Client: How can a small helical binder grip a surface where greasy side chains, which favor burial, lie beside charged ones, which need water or a partner? The target is a helix-turn-helix protein from an unclassified Sphingobium, and the minibinder has 94 residues.

Target: MTRPISTDARHEHFAYCVQLFGGTTAFSRRLGIDERAIRRFINGERPIGDRLLEDTAKALRLLIAEATKAEEQIAAILQGSPTDPS

Starting binder: MSKSSRRKQLRQILKILQKILKILQLLIFALLKNGSNVSDSQKKELAAKFKAAQKASIKLEKKAKNGNASIDDYKEFDEAVRQLREAIESIASS

Predicted complex (target, then binder):
Amino acid sequence: MTRPISTDARHEHFAYCVQLFGGTTAFSRRLGIDERAIRRFINGERPIGDRLLEDTAKALRLLIAEATKAEEQIAAILQGSPTDPS
Amino acid sequence: MSKSSRRKQLRQILKILQKILKILQLLIFALLKNGSNVSDSQKKELAAKFKAAQKASIKLEKKAKNGNASIDDYKEFDEAVRQLREAIESIASS
């Protein structure tokens, strides 16, 4: 069986996403969600609703676009981009 | 560029690529969760490419700690990350 075993852990996935953004403070600034609310979502004190997951997914898609651009810049650097940038 | 400045740049590249790999892992997870259209062959491809990128990451980090990392080691890790990203994009668009 190749399908991962899932505990239906919205809170675990949400916490992982928060870490990808750089932690609770960074996630709060990017999504405009209060830090206390984020901690309650992570701790299981508040249920993870569909709107929160959708907003997180939208922000994640933007993060992925940023990561793609960063990888492309890294590839250019490694291919022998300028050694004297200034 | 000085050797010290070059070393710092390469360490930053390693860290950024590792962060990108974690992001791609999350994408694979989301794709498999929602992807009734992802074939067993595609799942094997994603797993193989993720494993290859993870191996390149571990190898590069070990070499970097020992002072033995070359530019080609960084290119290898970058290429593995790119190949995984492209596979995810191809499967997600199919």

Consultant: The structures and effects here come from prediction, not measurement, and real binding may differ. Initially, the binder's first helix runs from target I74 to the patch around Y16 and L20, while its third faces T68, E71 and L78. Each variant builds on the incumbent, the best design so far.

Client: After Q25F+L26W, how well does the binder hold?

Consultant: Probably about as well as before. In the first helix, position 25 loses its hydrogen bond to target Y16, and W26 keeps Y16 and L20 but leaves C17 and L60. The rings bring no apparent gain, so the start remains the incumbent.

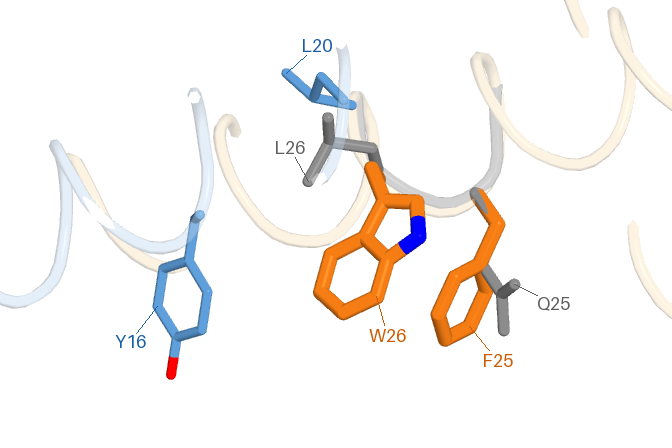
Q25F+L26W near target Y16 and L20, with the old binder overlaid on the new pose, old side chains gray, new ones orange and target residues blue. Here and below, any dashes link polar atoms that lie close in one sampled model; the discussion ignores those that don't recur across predictions.

Client: Should I prioritize L17Y+R85H?

Consultant: No, predicted binding falls sharply, leaving no reliable pose. Binder L17 rests on target I74, while third-helix R85 touches T68 and pairs with E71. Tyrosine may crowd the former site, and a shorter, mostly neutral histidine may forfeit the salt bridge.

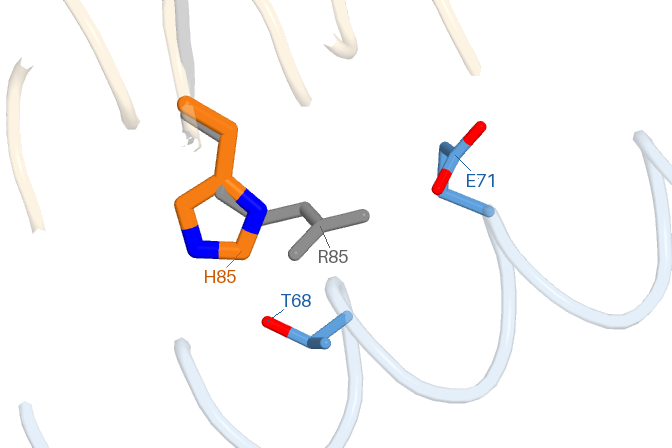
R85H placed on the earlier pose beside target T68 and E71.

Client: What is the expected outcome of N34F?

Consultant: Likely improved, giving a new incumbent. The first-helix asparagine has no lasting target contact, whereas phenylalanine lies against E12, H13 and Y16, and binder K33 gains a salt bridge to E12. The ring plausibly buries surface that asparagine leaves open.

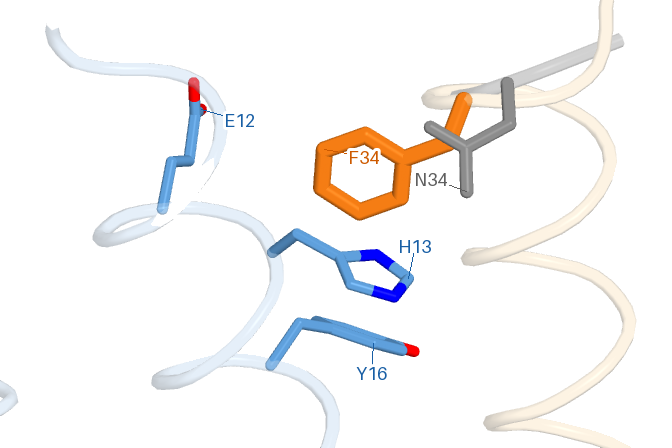
N34F beside target E12, H13 and Y16, with the old binder overlaid on the new pose.

Client: Would R6V+Q9E+R82Y beat the incumbent?

Consultant: Probably not; it falls far short, and its placement is uncertain. In the incumbent, R6 hydrogen-bonds to target S81, Q9 grazes I77, and R82 pairs with E71. Removing arginines and adding an acid may suit this acidic surface poorly, though no substitution is isolated.

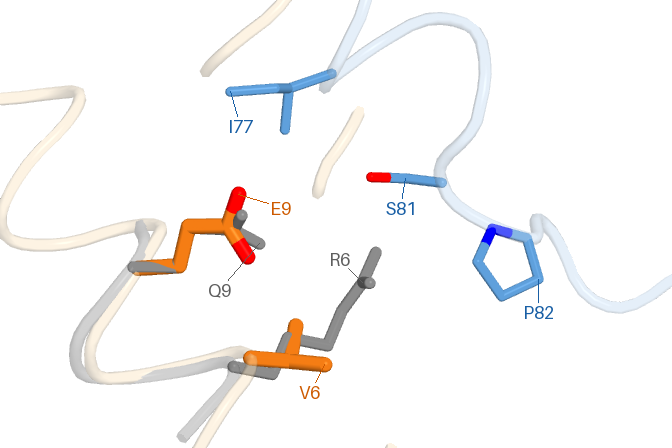
R6V+Q9E placed on the earlier pose near target I77, S81 and P82.

Client: Is it true that L26G+F29D leaves binding unaffected?

Consultant: Yes, essentially, by prediction. Glycine gives up leucine's packing and backbone hydrogen bond with target Y16 and only brushes L20, while D29 meets Y16 as phenylalanine does. Large hydrophobes seem dispensable here, but the incumbent stays.

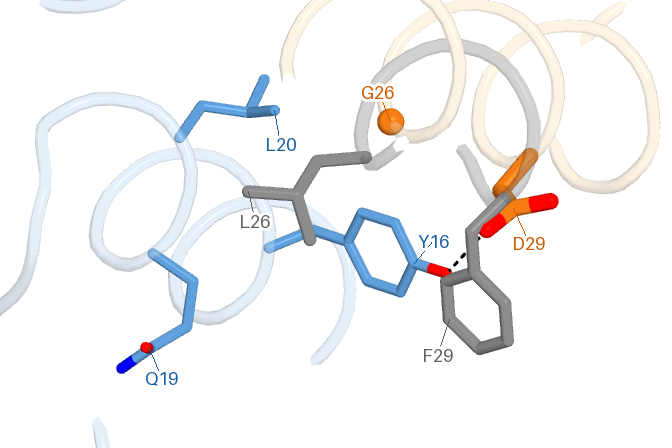
L26G+F29D near target Y16, Q19 and L20.

Client: Would you expect A30M+D78H+E89Q to loosen the hold?

Consultant: No, the modelled hold is unchanged. M30 adds target L20 to alanine's Y16 contact, and third-helix H78 hydrogen-bonds to E71 where aspartate sets like charges together. However, Q89 loses glutamate's hydrogen bond to T68, and the binder's F29 packing and R82 salt bridge vanish. Gains and losses may cancel, and nothing carries forward.

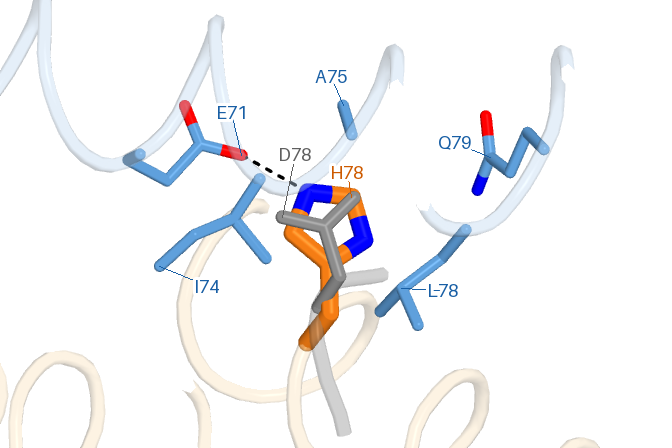
D78H among target E71, I74, A75 and L78.

Client: How well does it bind after L26I+F34M+E89M?

Consultant: Probably less well. I26 keeps target L20 but not Y16, and M89 trades the T68 hydrogen bond for packing against I64. M34 retains only H13, and binder K33 loses its bridge to E12. Since position 26 tolerates even glycine, I suspect the missing ring.

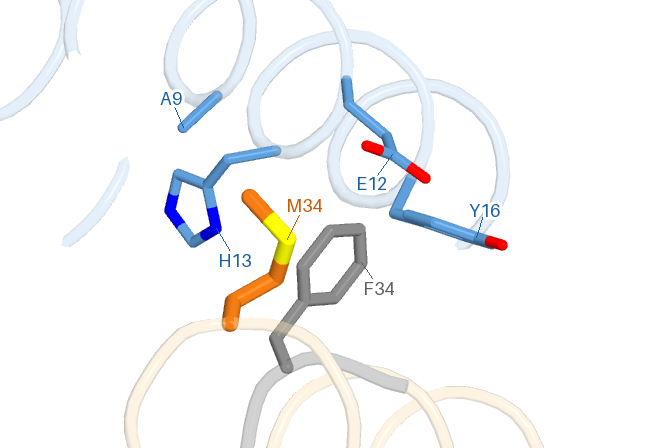
F34M near target E12, H13 and Y16.

Client: Does F34H+I71F+Y74F deserve priority?

Consultant: No, predicted binding drops steeply, with no dependable pose. Histidine puts a more polar ring where F34 covers target E12, H13 and Y16. In the third helix, I71, against S81, grows bulkier, and Y74, against L78, loses its hydroxyl. Any could be responsible.

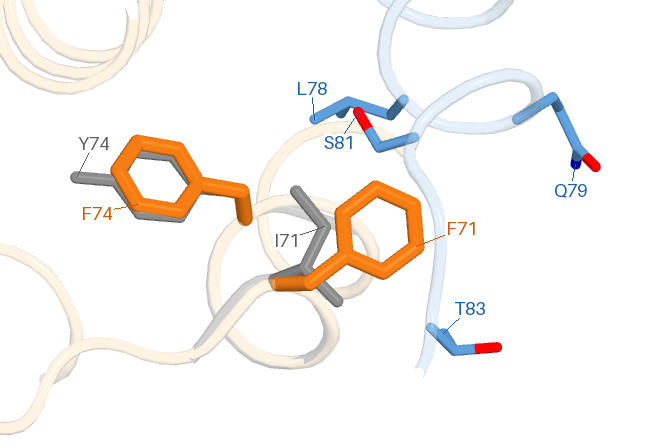
I71F+Y74F placed on the earlier pose near target L78, Q79 and S81.

Client: What do you expect from F29L+K33E+V81A?

Consultant: Likely severely impaired, and the model cannot place it confidently. Binder F29 lies on target Y16, and V81 just reaches E71. K33E turns the partner of target E12 into a like charge, making repulsion a plausible, unproven cause.

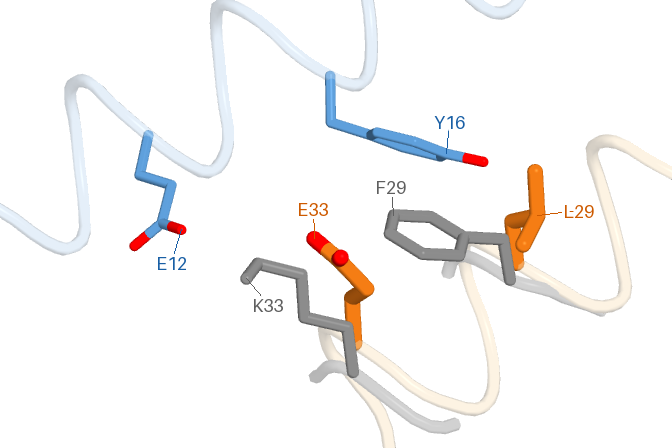
F29L+K33E placed on the earlier pose beside target E12 and Y16.

Client: Would D78H alone beat the incumbent?

Consultant: Probably not; it falls short. Histidine keeps the packing on target I74, A75 and L78 and relieves the like-charge pairing with E71, yet the binder's K33–E12 and R82–E71 salt bridges disappear. Aspartate may help position neighboring R82; the distant loss has no evident explanation.

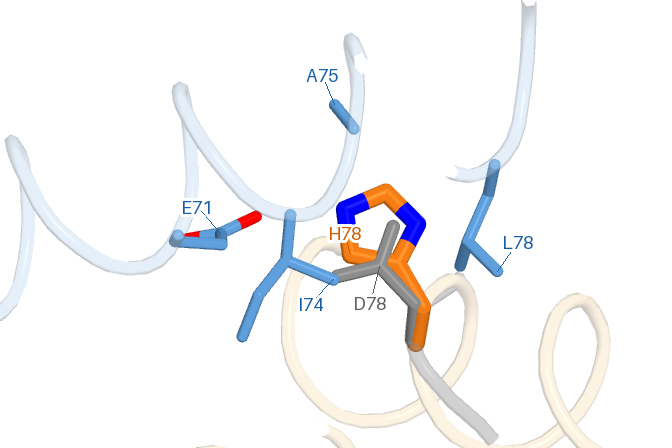
D78H beside target E71, I74, A75 and L78.

Client: Does F29E+A30M+D72N leave binding unaffected?

Consultant: No, predicted binding rises, and this becomes the incumbent. E29 stays against target Y16, M30 extends beyond Y16 to H13 and L20, and binder I23 gains L20. Position 72 stays off the interface. Flexible methionine may fill space that alanine cannot, although A30M also appears in an earlier tie and is never isolated.

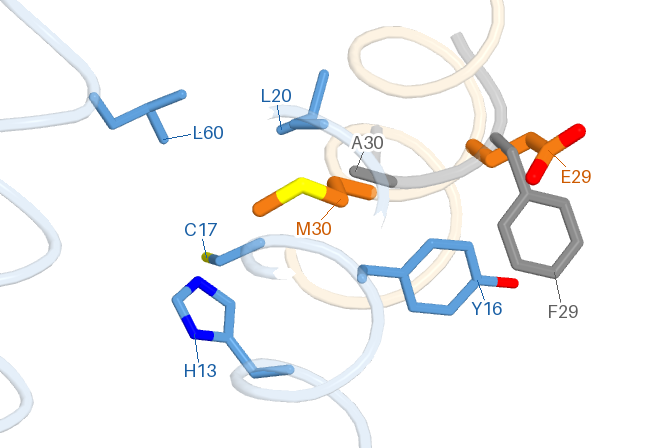
F29E+A30M near target H13, Y16 and L20.

Client: Would N37G+D78H loosen the hold?

Consultant: Yes, the modelled hold loosens. Loop residue 37 loses its faint touch on target M1, and H78 packs much as aspartate does. Binder I13 gains I77 and I71 gains L78, so added contacts evidently need not compensate for what is lost.

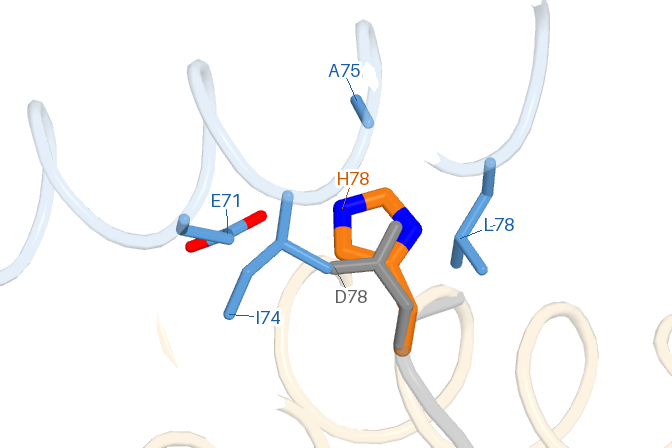
D78H next to target E71, I74, A75 and L78.

Client: After F50K+E89Q, how well does it bind?

Consultant: Probably better, making it the incumbent. Position 50, in the second helix, has no stable target contact with either residue. Q89 skims I64 as well as the T68 that glutamate brushes. That hardly explains the gain, though both substitutions make the binder less negative, which may suit the target's glutamates.

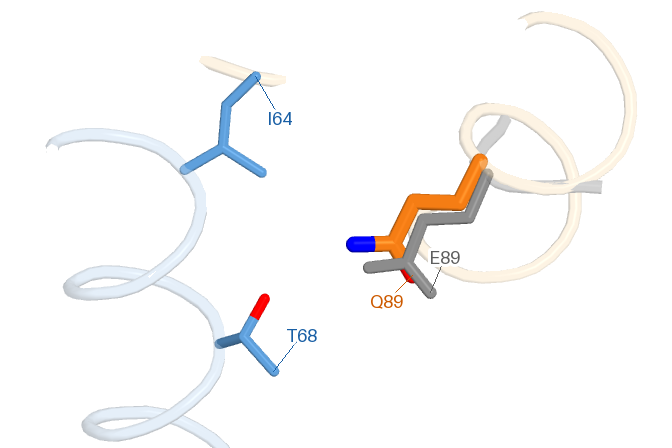
E89Q near target I64 and T68.

Client: Should I prioritize I16D+L24F+E79R?

Consultant: No, predicted binding falls. First-helix I16 packs against target I74, which D16 scarcely reaches. F24 gains a contact with A67, and position 79 stays clear of the target. A short, charged side chain is probably poor cover for that greasy isoleucine.

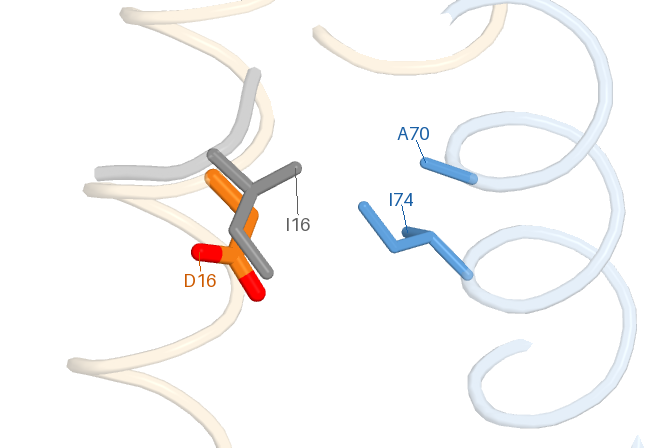
I16D near target A70 and I74.

Client: What is the expected result of L24F+D78H?

Consultant: Likely impaired. Here F24, like leucine, makes no persistent target contact. H78 keeps aspartate's packing and hydrogen-bonds to E71, so the contacts do not explain the decline, though it agrees with D78H alone.

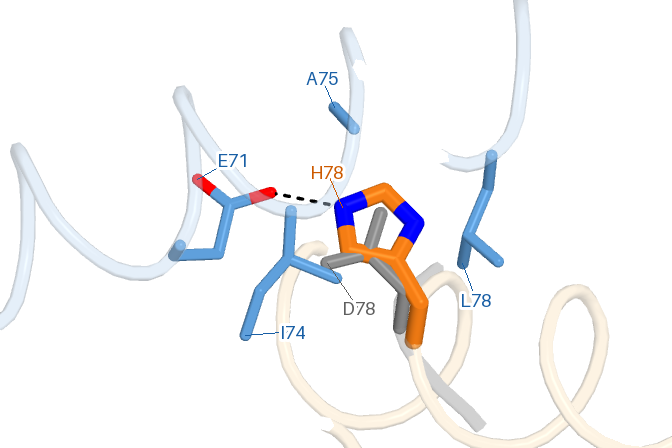
D78H against target E71, I74, A75 and L78.

Client: Would K51A beat the incumbent?

Consultant: Probably not; they would be even. Neither residue at this second-helix position engages the target, so the incumbent stays. The tie also suggests that net charge alone is not decisive.

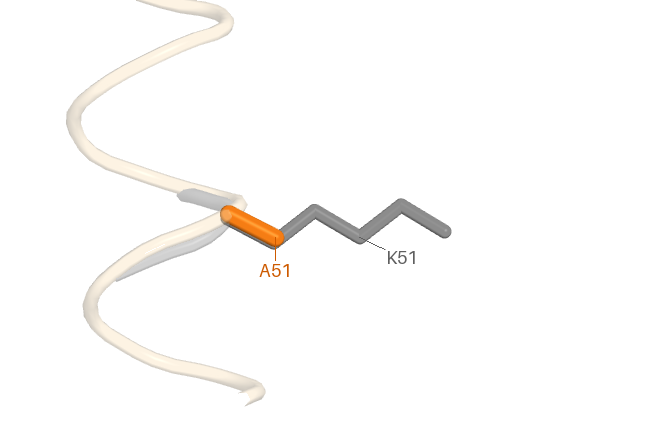
K51A, with no target residue near enough to draw.

Client: Is binding unaffected by N66K?

Consultant: Yes, essentially, in the prediction. This second-helix site makes no steady target contact either way, so the added charge has no apparent partner, and the incumbent stands.

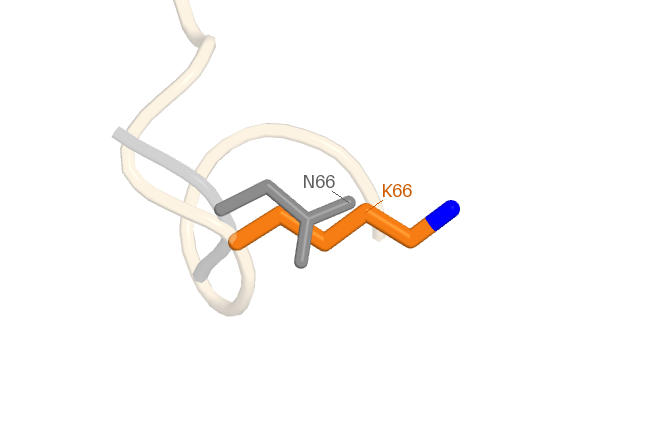
N66K, with no target residue close enough to show.

Client: Which design comes out best?

Consultant: The one carrying F29E+A30M+N34F+F50K+D72N+E89Q. It is predicted to bind far better than the start, with a confidently modelled interface.

Final binder: MSKSSRRKQLRQILKILQKILKILQLLIEMLLKFGSNVSDSQKKELAAKKKAAQKASIKLEKKAKNGNASINDYKEFDEAVRQLREAIQSIASS

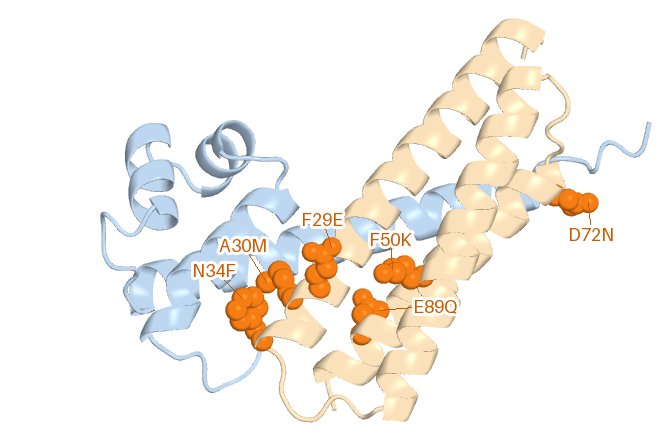
The final complex, with target pale blue, binder pale orange and side chains changed from the start as orange spheres.

Client: What does this target want from a binder?

Consultant: The predictions favor hydrophobic cover over both ends of the site. Binder F34, the only gain traced to a single substitution, and M30 cover target H13 and Y16, with L26 and L27 on L20. Binder I13, I16 and L17 surround target I74, I20 lies on A67 and E71, and Y74 and K75 meet L78.

They also favor long, positive side chains facing the glutamates: binder K33 for target E12, and R82 and R85 for E71. Position 26 tolerates varied sizes, 29 accepts acids, and 51 and 66 seem permissive.

Avoid histidine at binder position 78, where aspartate is favored despite nearby target E71. The predictions also argue against acids at 16 or 33, replacing F34, or removing the arginines at 82 and 85, although those warnings rest on combined substitutions.